# Nanobody substitutions against a Staphylococcaceae pyridoxal phosphate-dependent enzyme

Target sequence, possibly a single domain of the enzyme: MNRYITRGIANNLPNILQHQLWQLVSEREQEQTKDNTLVDYFHIFQFNTHRNQLYIKHKQERPAYVKTQKANINQPININKVYIIREDDVDLSYYIMLLPNEY

Starting nanobody (VHH): QVQLQESGGGLVQAGGSLRLSCAASGTVSLINVIGWYRQAPGKERELVAGINRRGIPFYADSVKSRFTISRDNAKNTVYLQMNSLKPEDTAVYYCAATVRGDNPGPYWGQGTQVTVSS

Folding the sequences together gives this model.
């Protein structure tokens, strides 16, 4: 599966967190396929800090899904939301990780 | 039908820069995704940067921060600015596009050679 990022992601999101978000997408889509659930290809990630721990809230809207887990980093980040979307084109299906202002 | 013409390739030393151009003609209003692929000898062709149907530029991880894709809609031209070039960027670079409609492509240019010397 081909995975791409925008300039905003490349410049602002630590690589460790990028890898974690990709893993979360893979796990969620595998779960959706296993359950014969309609696959929602729009992934929303929200970042919040609680007691010096960064958390990732992973959301989808159709159908509704929410799961929160610890981020794999302890350093502060200057981003509160990231999207991962899938695009399907002729002979090419791929994912883009991007900031909301790049959508 | 879309026709694509690349230019700007050449020989450059490691750490240098090149700017590739892809002039599009024909049914350019129908372009859905347009981007740059590269193929090194013995390797599969890979998409390194593109602009999707929403107009969002995107990049492969291997070229993030070093390459920038942009589009000049008035000239129907797509550019790839390649900075901090490495010998592993040596390849033939192809412009490619898909279009909306019954014959979506992909449509390919003839390619332009980029050679990065140590």

The site on this pyridoxal phosphate-dependent enzyme centers on a hydrophobic strand surface that includes target Y4, L92, Y94, I96 and L98, with Y103 nearby. An acidic stretch, carrying target E87, D89 and D91, adjoins it. Residues are numbered sequentially along each chain, not by an antibody scheme.

In the starting binder, CDR2 lays F58 on the hydrophobic surface, pairs the backbone of Y59 with that of target I5, and forms salt bridges from R53 and R54 to target E87. Binder N32 in CDR1 and T98 in CDR3 hydrogen-bond to target D89, while the framework meets target Y4, I5, R7 and N15.

All structures and binding outcomes here come from computation, not measurement. Each design is made from, and compared with, the best so far, called the incumbent.

## 1. I56L, Y59F and G105E

Together, I56L, Y59F and G105E give a poorer predicted binder. In the incumbent, CDR2 residues I56 and Y59 rest against target Y103 and T6 respectively, and G105 in CDR3 grazes target V90 and D91. The variant cannot be placed reliably on the target. A glutamate near target D91 could be repelled, but the substitutions cannot be separated here.

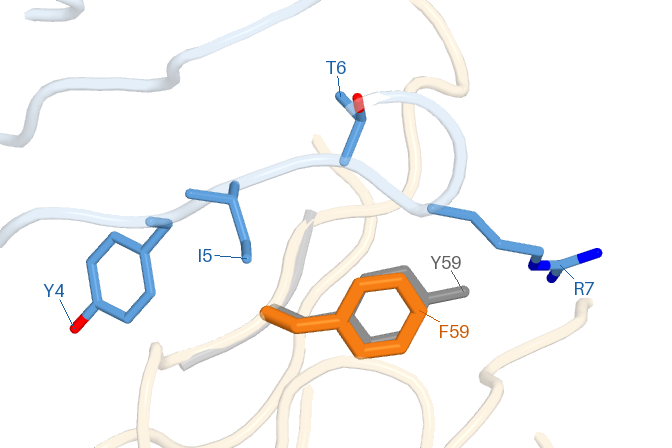
Binder Y59F beside target Y4, I5, T6 and R7, with the old side chain in gray, the new one in orange and target residues in blue. The close-ups each come from a single predicted structure, whose polar contacts are dashed; the text goes by what most predictions agree on, which may be fewer bonds.

## 2. N52K, R53T and F58I

The CDR2 substitutions N52K, R53T and F58I bring a large predicted loss. Beforehand, binder N52 touches target I96, R53 pairs with target E87, and F58 covers target Y4, Y94 and I96. No dependable pose emerges afterward. Losing the aromatic ring or the salt bridge may contribute, as may a long, charged lysine beside a hydrophobic surface.

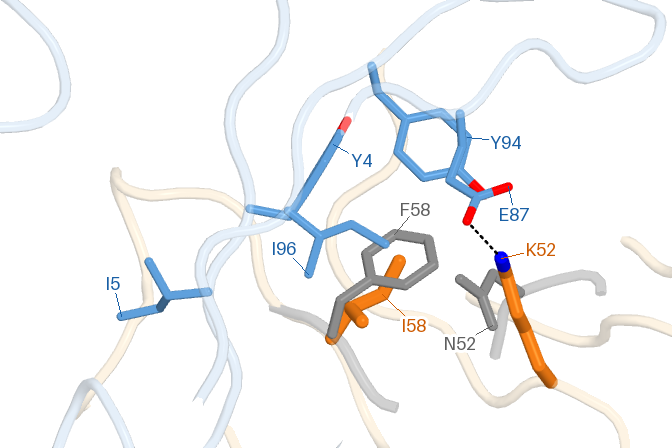
Binder F58I and N52K with target Y4, I5, E87, Y94 and I96.

## 3. G105A

G105A alone is predicted to destabilize the complex. This CDR3 glycine only brushes target V90 and D91, and the alanine variant has no well-defined binding mode. Adding a methyl group restricts the backbone, but such faint contacts do not explain the loss.

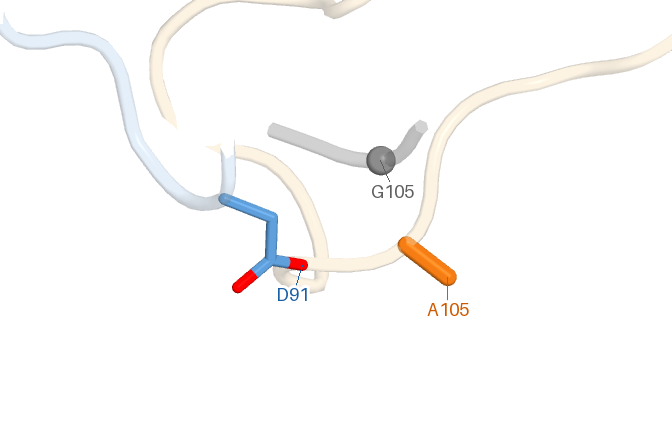
Binder G105A near target D91.

## 4. N52Y, P57D and Y59F

Combining N52Y, P57D and Y59F is predicted to be severely damaging. In the incumbent's CDR2, N52 lies against target I96, P57 skims target T6, and Y59 meets target I5 and T6. The substitutions add bulk, exchange a rigid proline for a charge and remove a hydroxyl. The resulting pose is too uncertain to show which matters.

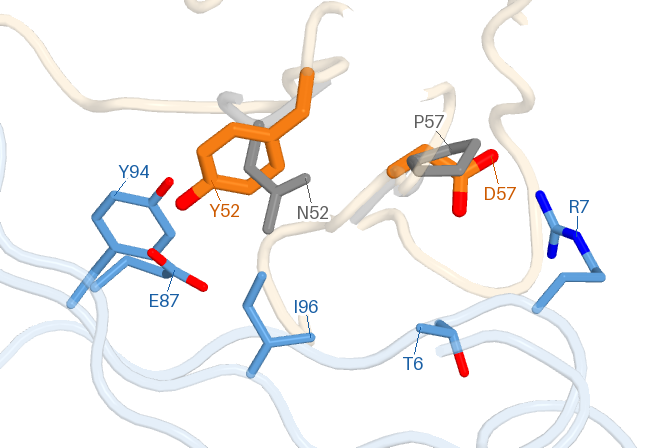
Binder N52Y and P57D, overlaid on the earlier pose, with target T6, R7, E87, Y94 and I96.

## 5. N52V

With N52V, the nanobody is a much poorer predicted binder. Valine might seem a natural partner for target I96, which the asparagine touches, yet the variant finds no convincing placement. Position 52 is therefore sensitive by itself. One inference is that asparagine supports the shape of CDR2 in a way that a branched, nonpolar residue cannot.

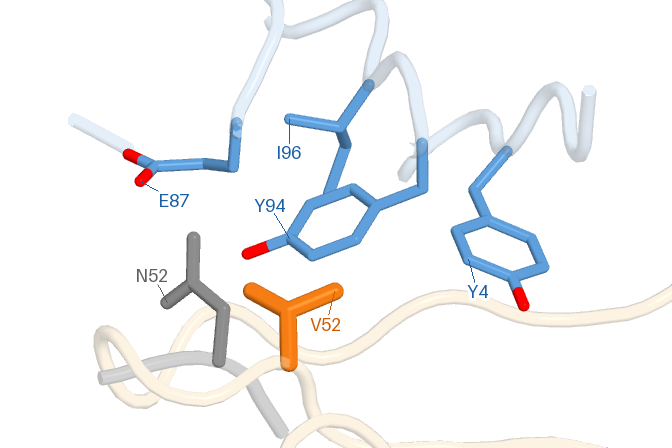
Binder N52V among target Y4, E87, Y94 and I96.

## 6. Y59K

Y59K produces a predicted loss. The binder's tyrosine makes a main-chain hydrogen bond with target I5 and leans on target T6. Lysine has the same backbone groups, so the loss may reflect trading a flat ring for a flexible cation near target R7. Its actual contacts remain unresolved.

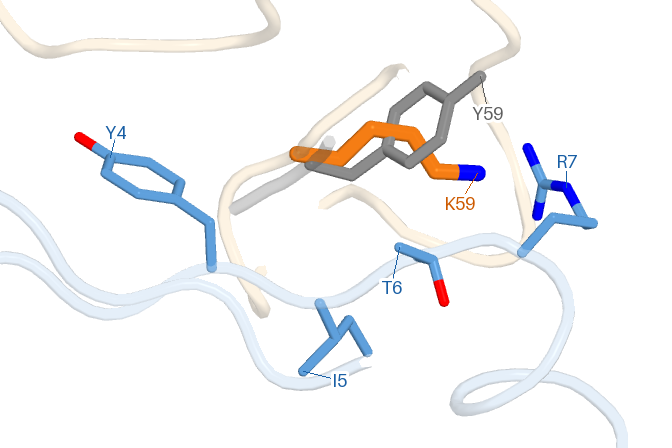
Binder Y59K, superimposed on the earlier pose, with target Y4, I5, T6 and R7.

## 7. G105V

G105V is predicted to be tolerated, with no clear change, so the incumbent stays. Where glycine grazes target V90 and D91, valine grazes only D91. Binder V33 gains packing on target Y94, while binder N52 and P104 lose theirs on target I96 and V90. These shifts may offset each other, though they do not explain why valine fares better than alanine.

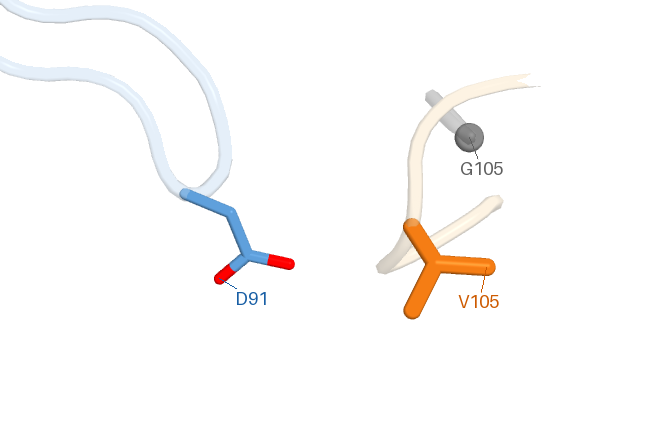
Binder G105V near target D91.

## 8. N52L, R54W and F58E

N52L, R54W and F58E together leave predicted binding about level and are not carried forward. The nanobody adopts a different pose. Binder L52 meets target Y4, L92 and Y94 instead of I96. W54 gives up the arginine's salt bridge to target E87, spreads over target I85, Y94, I96, L98 and Y103, and hydrogen-bonds to Y94. Binder E58 leaves target Y94 and I96, lying against Y4 and L92 with a hydrogen bond to Y4. The broad hydrophobic coverage plausibly compensates for what is lost.

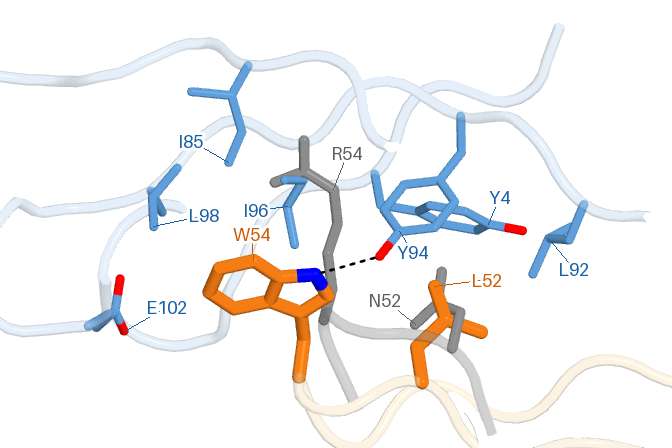
Binder R54W and N52L, with the old binder laid onto the new pose, among target Y4, I85, L92, Y94, I96, L98 and E102.

## 9. N52G

N52G is predicted to destabilize the complex greatly. The side chain that touches target I96 disappears, and the binder's position becomes uncertain. Since both glycine and valine fare badly, crowding alone is an unlikely cause. A structural role for asparagine in the original pose would fit both results.

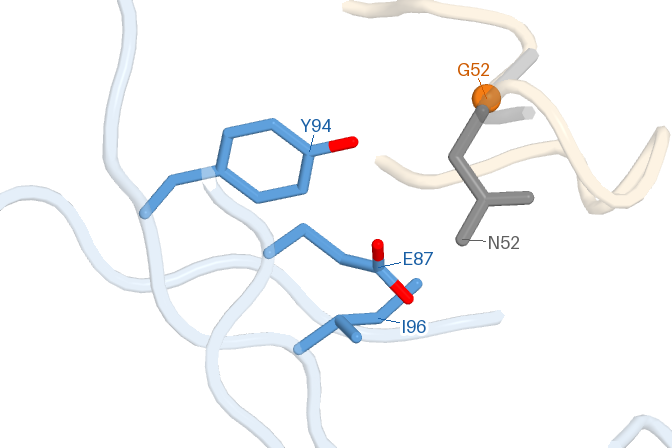
Binder N52G with target E87, Y94 and I96.

## 10. Y59F

On its own, Y59F makes a poorer predicted binder. Phenylalanine could in principle keep the backbone bond to target I5 and the packing on T6, but no trustworthy pose is available to check. Only the hydroxyl is removed, which suggests that it matters and that this substitution may contribute to the losses in designs 1 and 4.

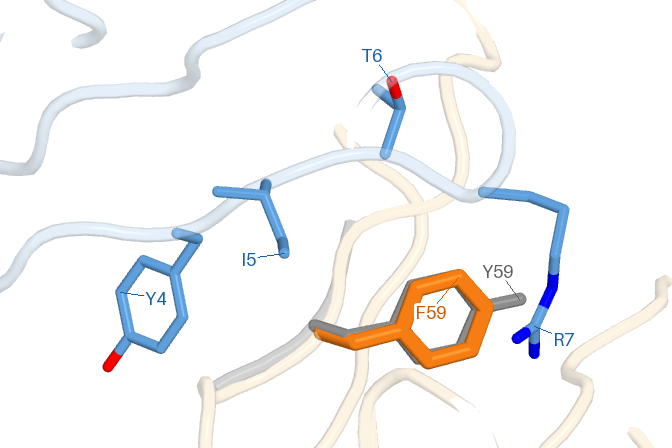
Binder Y59F alongside target Y4, I5, T6 and R7.

## 11. P106W

P106W yields a predicted gain, and this design becomes the incumbent. The CDR3 proline hardly reaches target V90 and D91, whereas tryptophan hydrogen-bonds to the backbone of target D91 and packs against L92. An indole offers both a donor and a broad nonpolar face, which appears to suit this border between acidic and hydrophobic surfaces.

Elsewhere, binder N32 adds packing on target D89. The gain comes even though binder N52 and P104 no longer pack against target I96 and V90, and R53 loses its salt bridge to target E87.

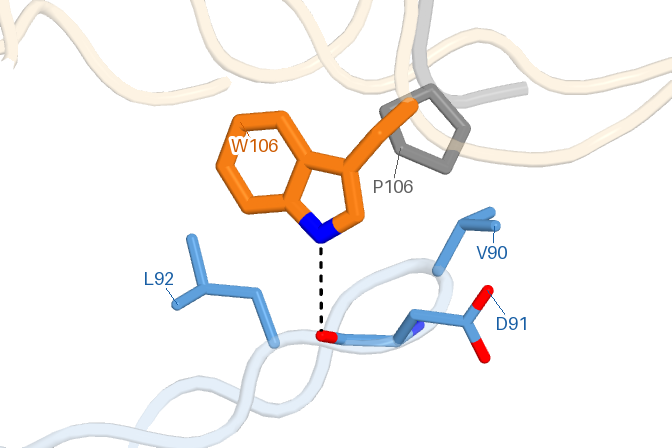
Binder P106W with target V90, D91 and L92.

## 12. Y59F

Y59F, now in the W106 background, is predicted to be damaging. The backbone hydrogen bond to target I5 survives, but packing against target T6 is lost. The hydroxyl may help seat the ring, although no hydrogen bond from it to the target is evident.

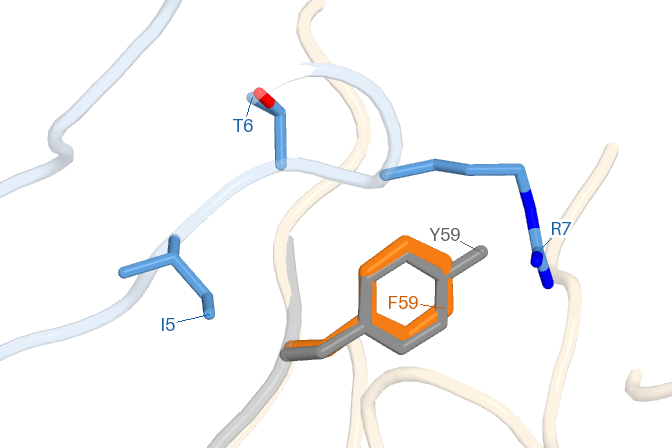
Binder Y59F beside target I5, T6 and R7.

## 13. Y59I

Y59I results in a predicted loss. Isoleucine retains the main-chain bond but packs against target I5 instead of T6, and binder I56 gains contact with target L98. These additions apparently do not replace what tyrosine supplies. A residue that bonds through its backbone can still depend on its side chain.

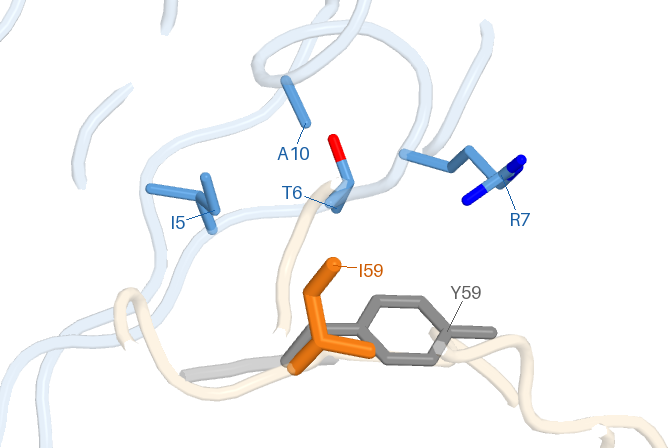
Binder Y59I with target I5, T6, R7 and A10.

## 14. I56A, Y59F and G105D

The design carrying I56A, Y59F and G105D is a far poorer predicted binder. In the incumbent, I56 lightly touches target T6, L98, E102 and Y103, Y59 engages target I5 and T6, and G105 sits at the fringe of target V90 and D91. The new contacts cannot be assigned with confidence. Y59F is already unfavorable alone, and a shorter side chain at 56 or a carboxylate near target D91 may deepen the loss.

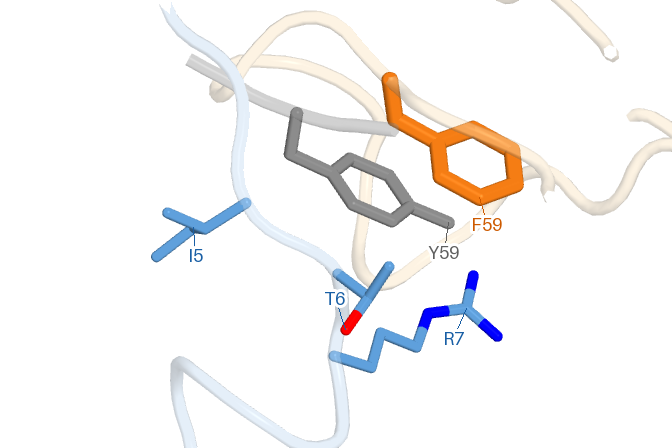
Binder Y59F near target I5, T6 and R7.

## 15. L30G, G105A and W106M

L30G, G105A and W106M are jointly predicted to stabilize the complex, and all pass into the new incumbent. CDR1 position 30 has no persistent target contact before or after. In CDR3, A105 just brushes target V90, while M106 gives up the tryptophan's hydrogen bond and packing and only skims target V90 and D91.

The added contacts lie elsewhere. Framework L47 reaches target L92, and binder R100 bonds to the backbone of target D88 and forms a salt bridge with D89, although binder R54 loses its bridge to target E87. A resettling of CDR3 could account for the gain, but no single substitution can be credited. G105A, unfavorable alone in design 3, is accommodated in this setting.

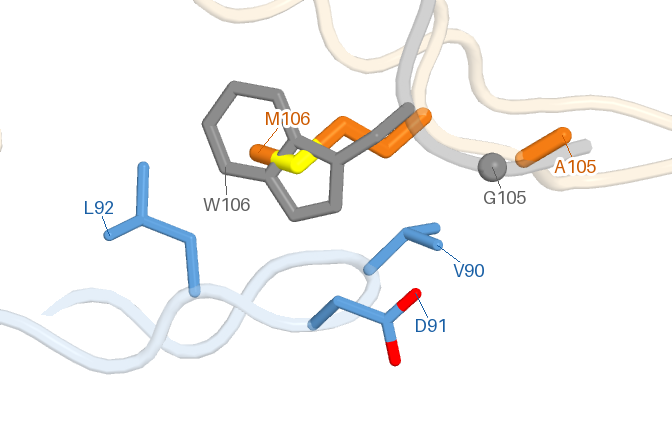
Binder W106M and G105A with target V90, D91 and L92.

## 16. P57M

P57M is predicted to be advantageous and joins the incumbent. The CDR2 proline has only glancing contact with target T6, and methionine is similarly marginal against target I5, T6 and R7. Its neighbor, binder I56, gains packing on target I96. The benefit may thus be indirect, with the removal of proline letting CDR2 settle onto the hydrophobic surface.

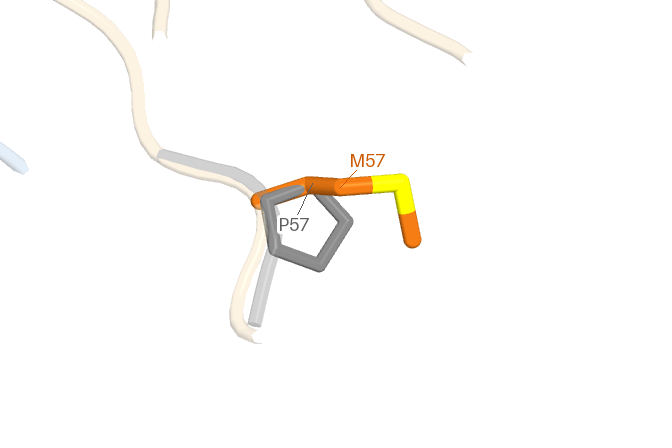
Binder P57M, with no target residue close enough to be drawn.

## 17. M106N

M106N is predicted to be neutral, and the incumbent keeps methionine. Asparagine turns a faint contact with target D91 into a hydrogen bond, while binder V33 loses its packing against target L92. The changes may cancel, and an exposed hydrogen bond often adds little because it replaces bonds to water.

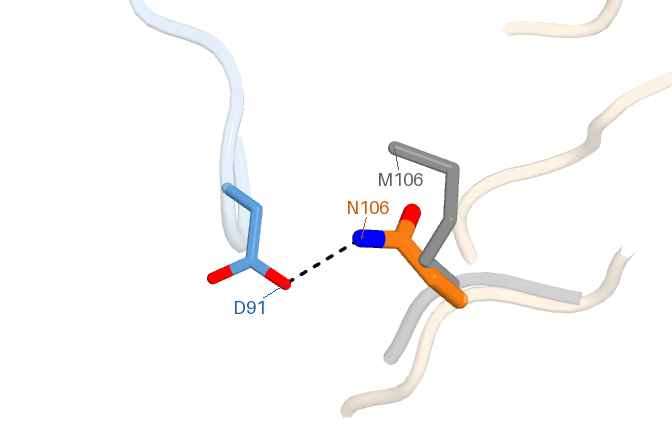
Binder M106N beside target D91.

## 18. F58M

F58M gives a poorer predicted binder. Methionine touches target Y4, Y94 and I96 just as phenylalanine does, so the identity of the partners does not explain the result. A rigid aromatic ring probably fits against the target's tyrosines better than a flexible chain, and gives up less freedom on binding.

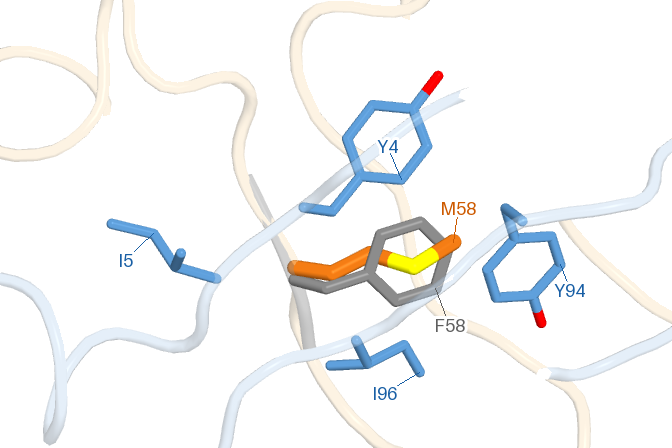
Binder F58M with target Y4, I5, Y94 and I96.

## 19. I56L

I56L is predicted to be tolerated without a gain, leaving the incumbent in place. Isoleucine lies against target I96, L98 and Y103, whereas leucine keeps I96 and otherwise turns to target T6 and E102. This part of the site seems to accept either shape of aliphatic side chain.

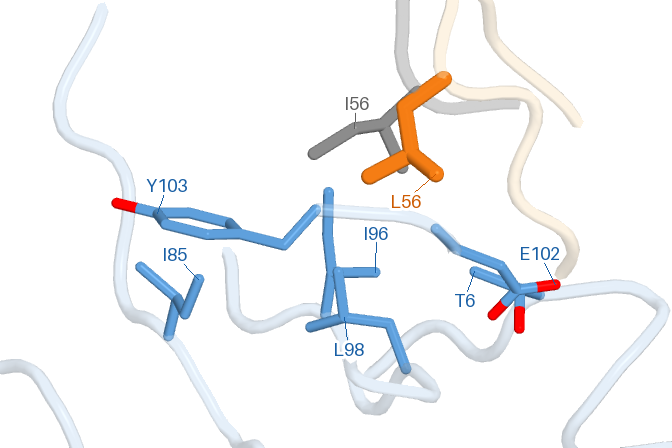
Binder I56L among target T6, I85, I96, L98, E102 and Y103.

## The final design

Design 16 is the best overall and a far better predicted binder than the starting nanobody. It carries L30G, P57M, G105A and P106M, the last reached by way of tryptophan, and its interface is modelled with confidence. The binder R100 contacts seen in design 15 are not among its steady interactions.

Final sequence: QVQLQESGGGLVQAGGSLRLSCAASGTVSGINVIGWYRQAPGKERELVAGINRRGIMFYADSVKSRFTISRDNAKNTVYLQMNSLKPEDTAVYYCAATVRGDNPAMYWGQGTQVTVSS

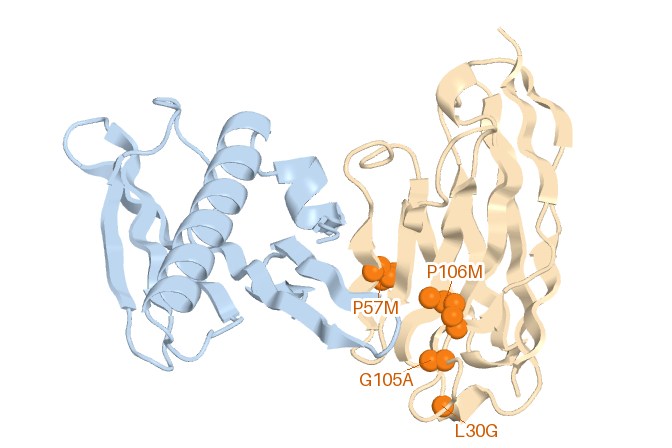
The whole final complex, with the target in pale blue, the binder in pale orange and side chains that differ from the start as orange spheres.

## What this target wants from a binder

The predictions favor nonpolar coverage of the target's strands. That means an aromatic binder F58 over target Y4, Y94 and I96, isoleucine or leucine at binder position 56 against target I96, and binder V33 and L47 around target L92. At binder position 59, whose backbone pairs with target I5, tyrosine is preferred to phenylalanine, isoleucine and lysine.

Polar contacts surround this core. Binder N32 and T98 hydrogen-bond to target D89, binder K64 to target N15, and binder T68 and the F67 backbone to target R7. These appear in both the starting and final models, though no substitution tests them. The salt bridges to target E87 seem dispensable.

Predicted gains accompany replacing the binder's prolines at 57 and 106. Methionine suits 57, while tryptophan, methionine and asparagine each serve at 106 in the backgrounds tried. The predictions argue against changing binder Y59, replacing F58 with methionine, or substituting N52 within this pose, even though N52 has no steady target contact in the final model. Acidic residues at binder position 105, near target D91, also look risky, but that evidence comes only from combined substitutions.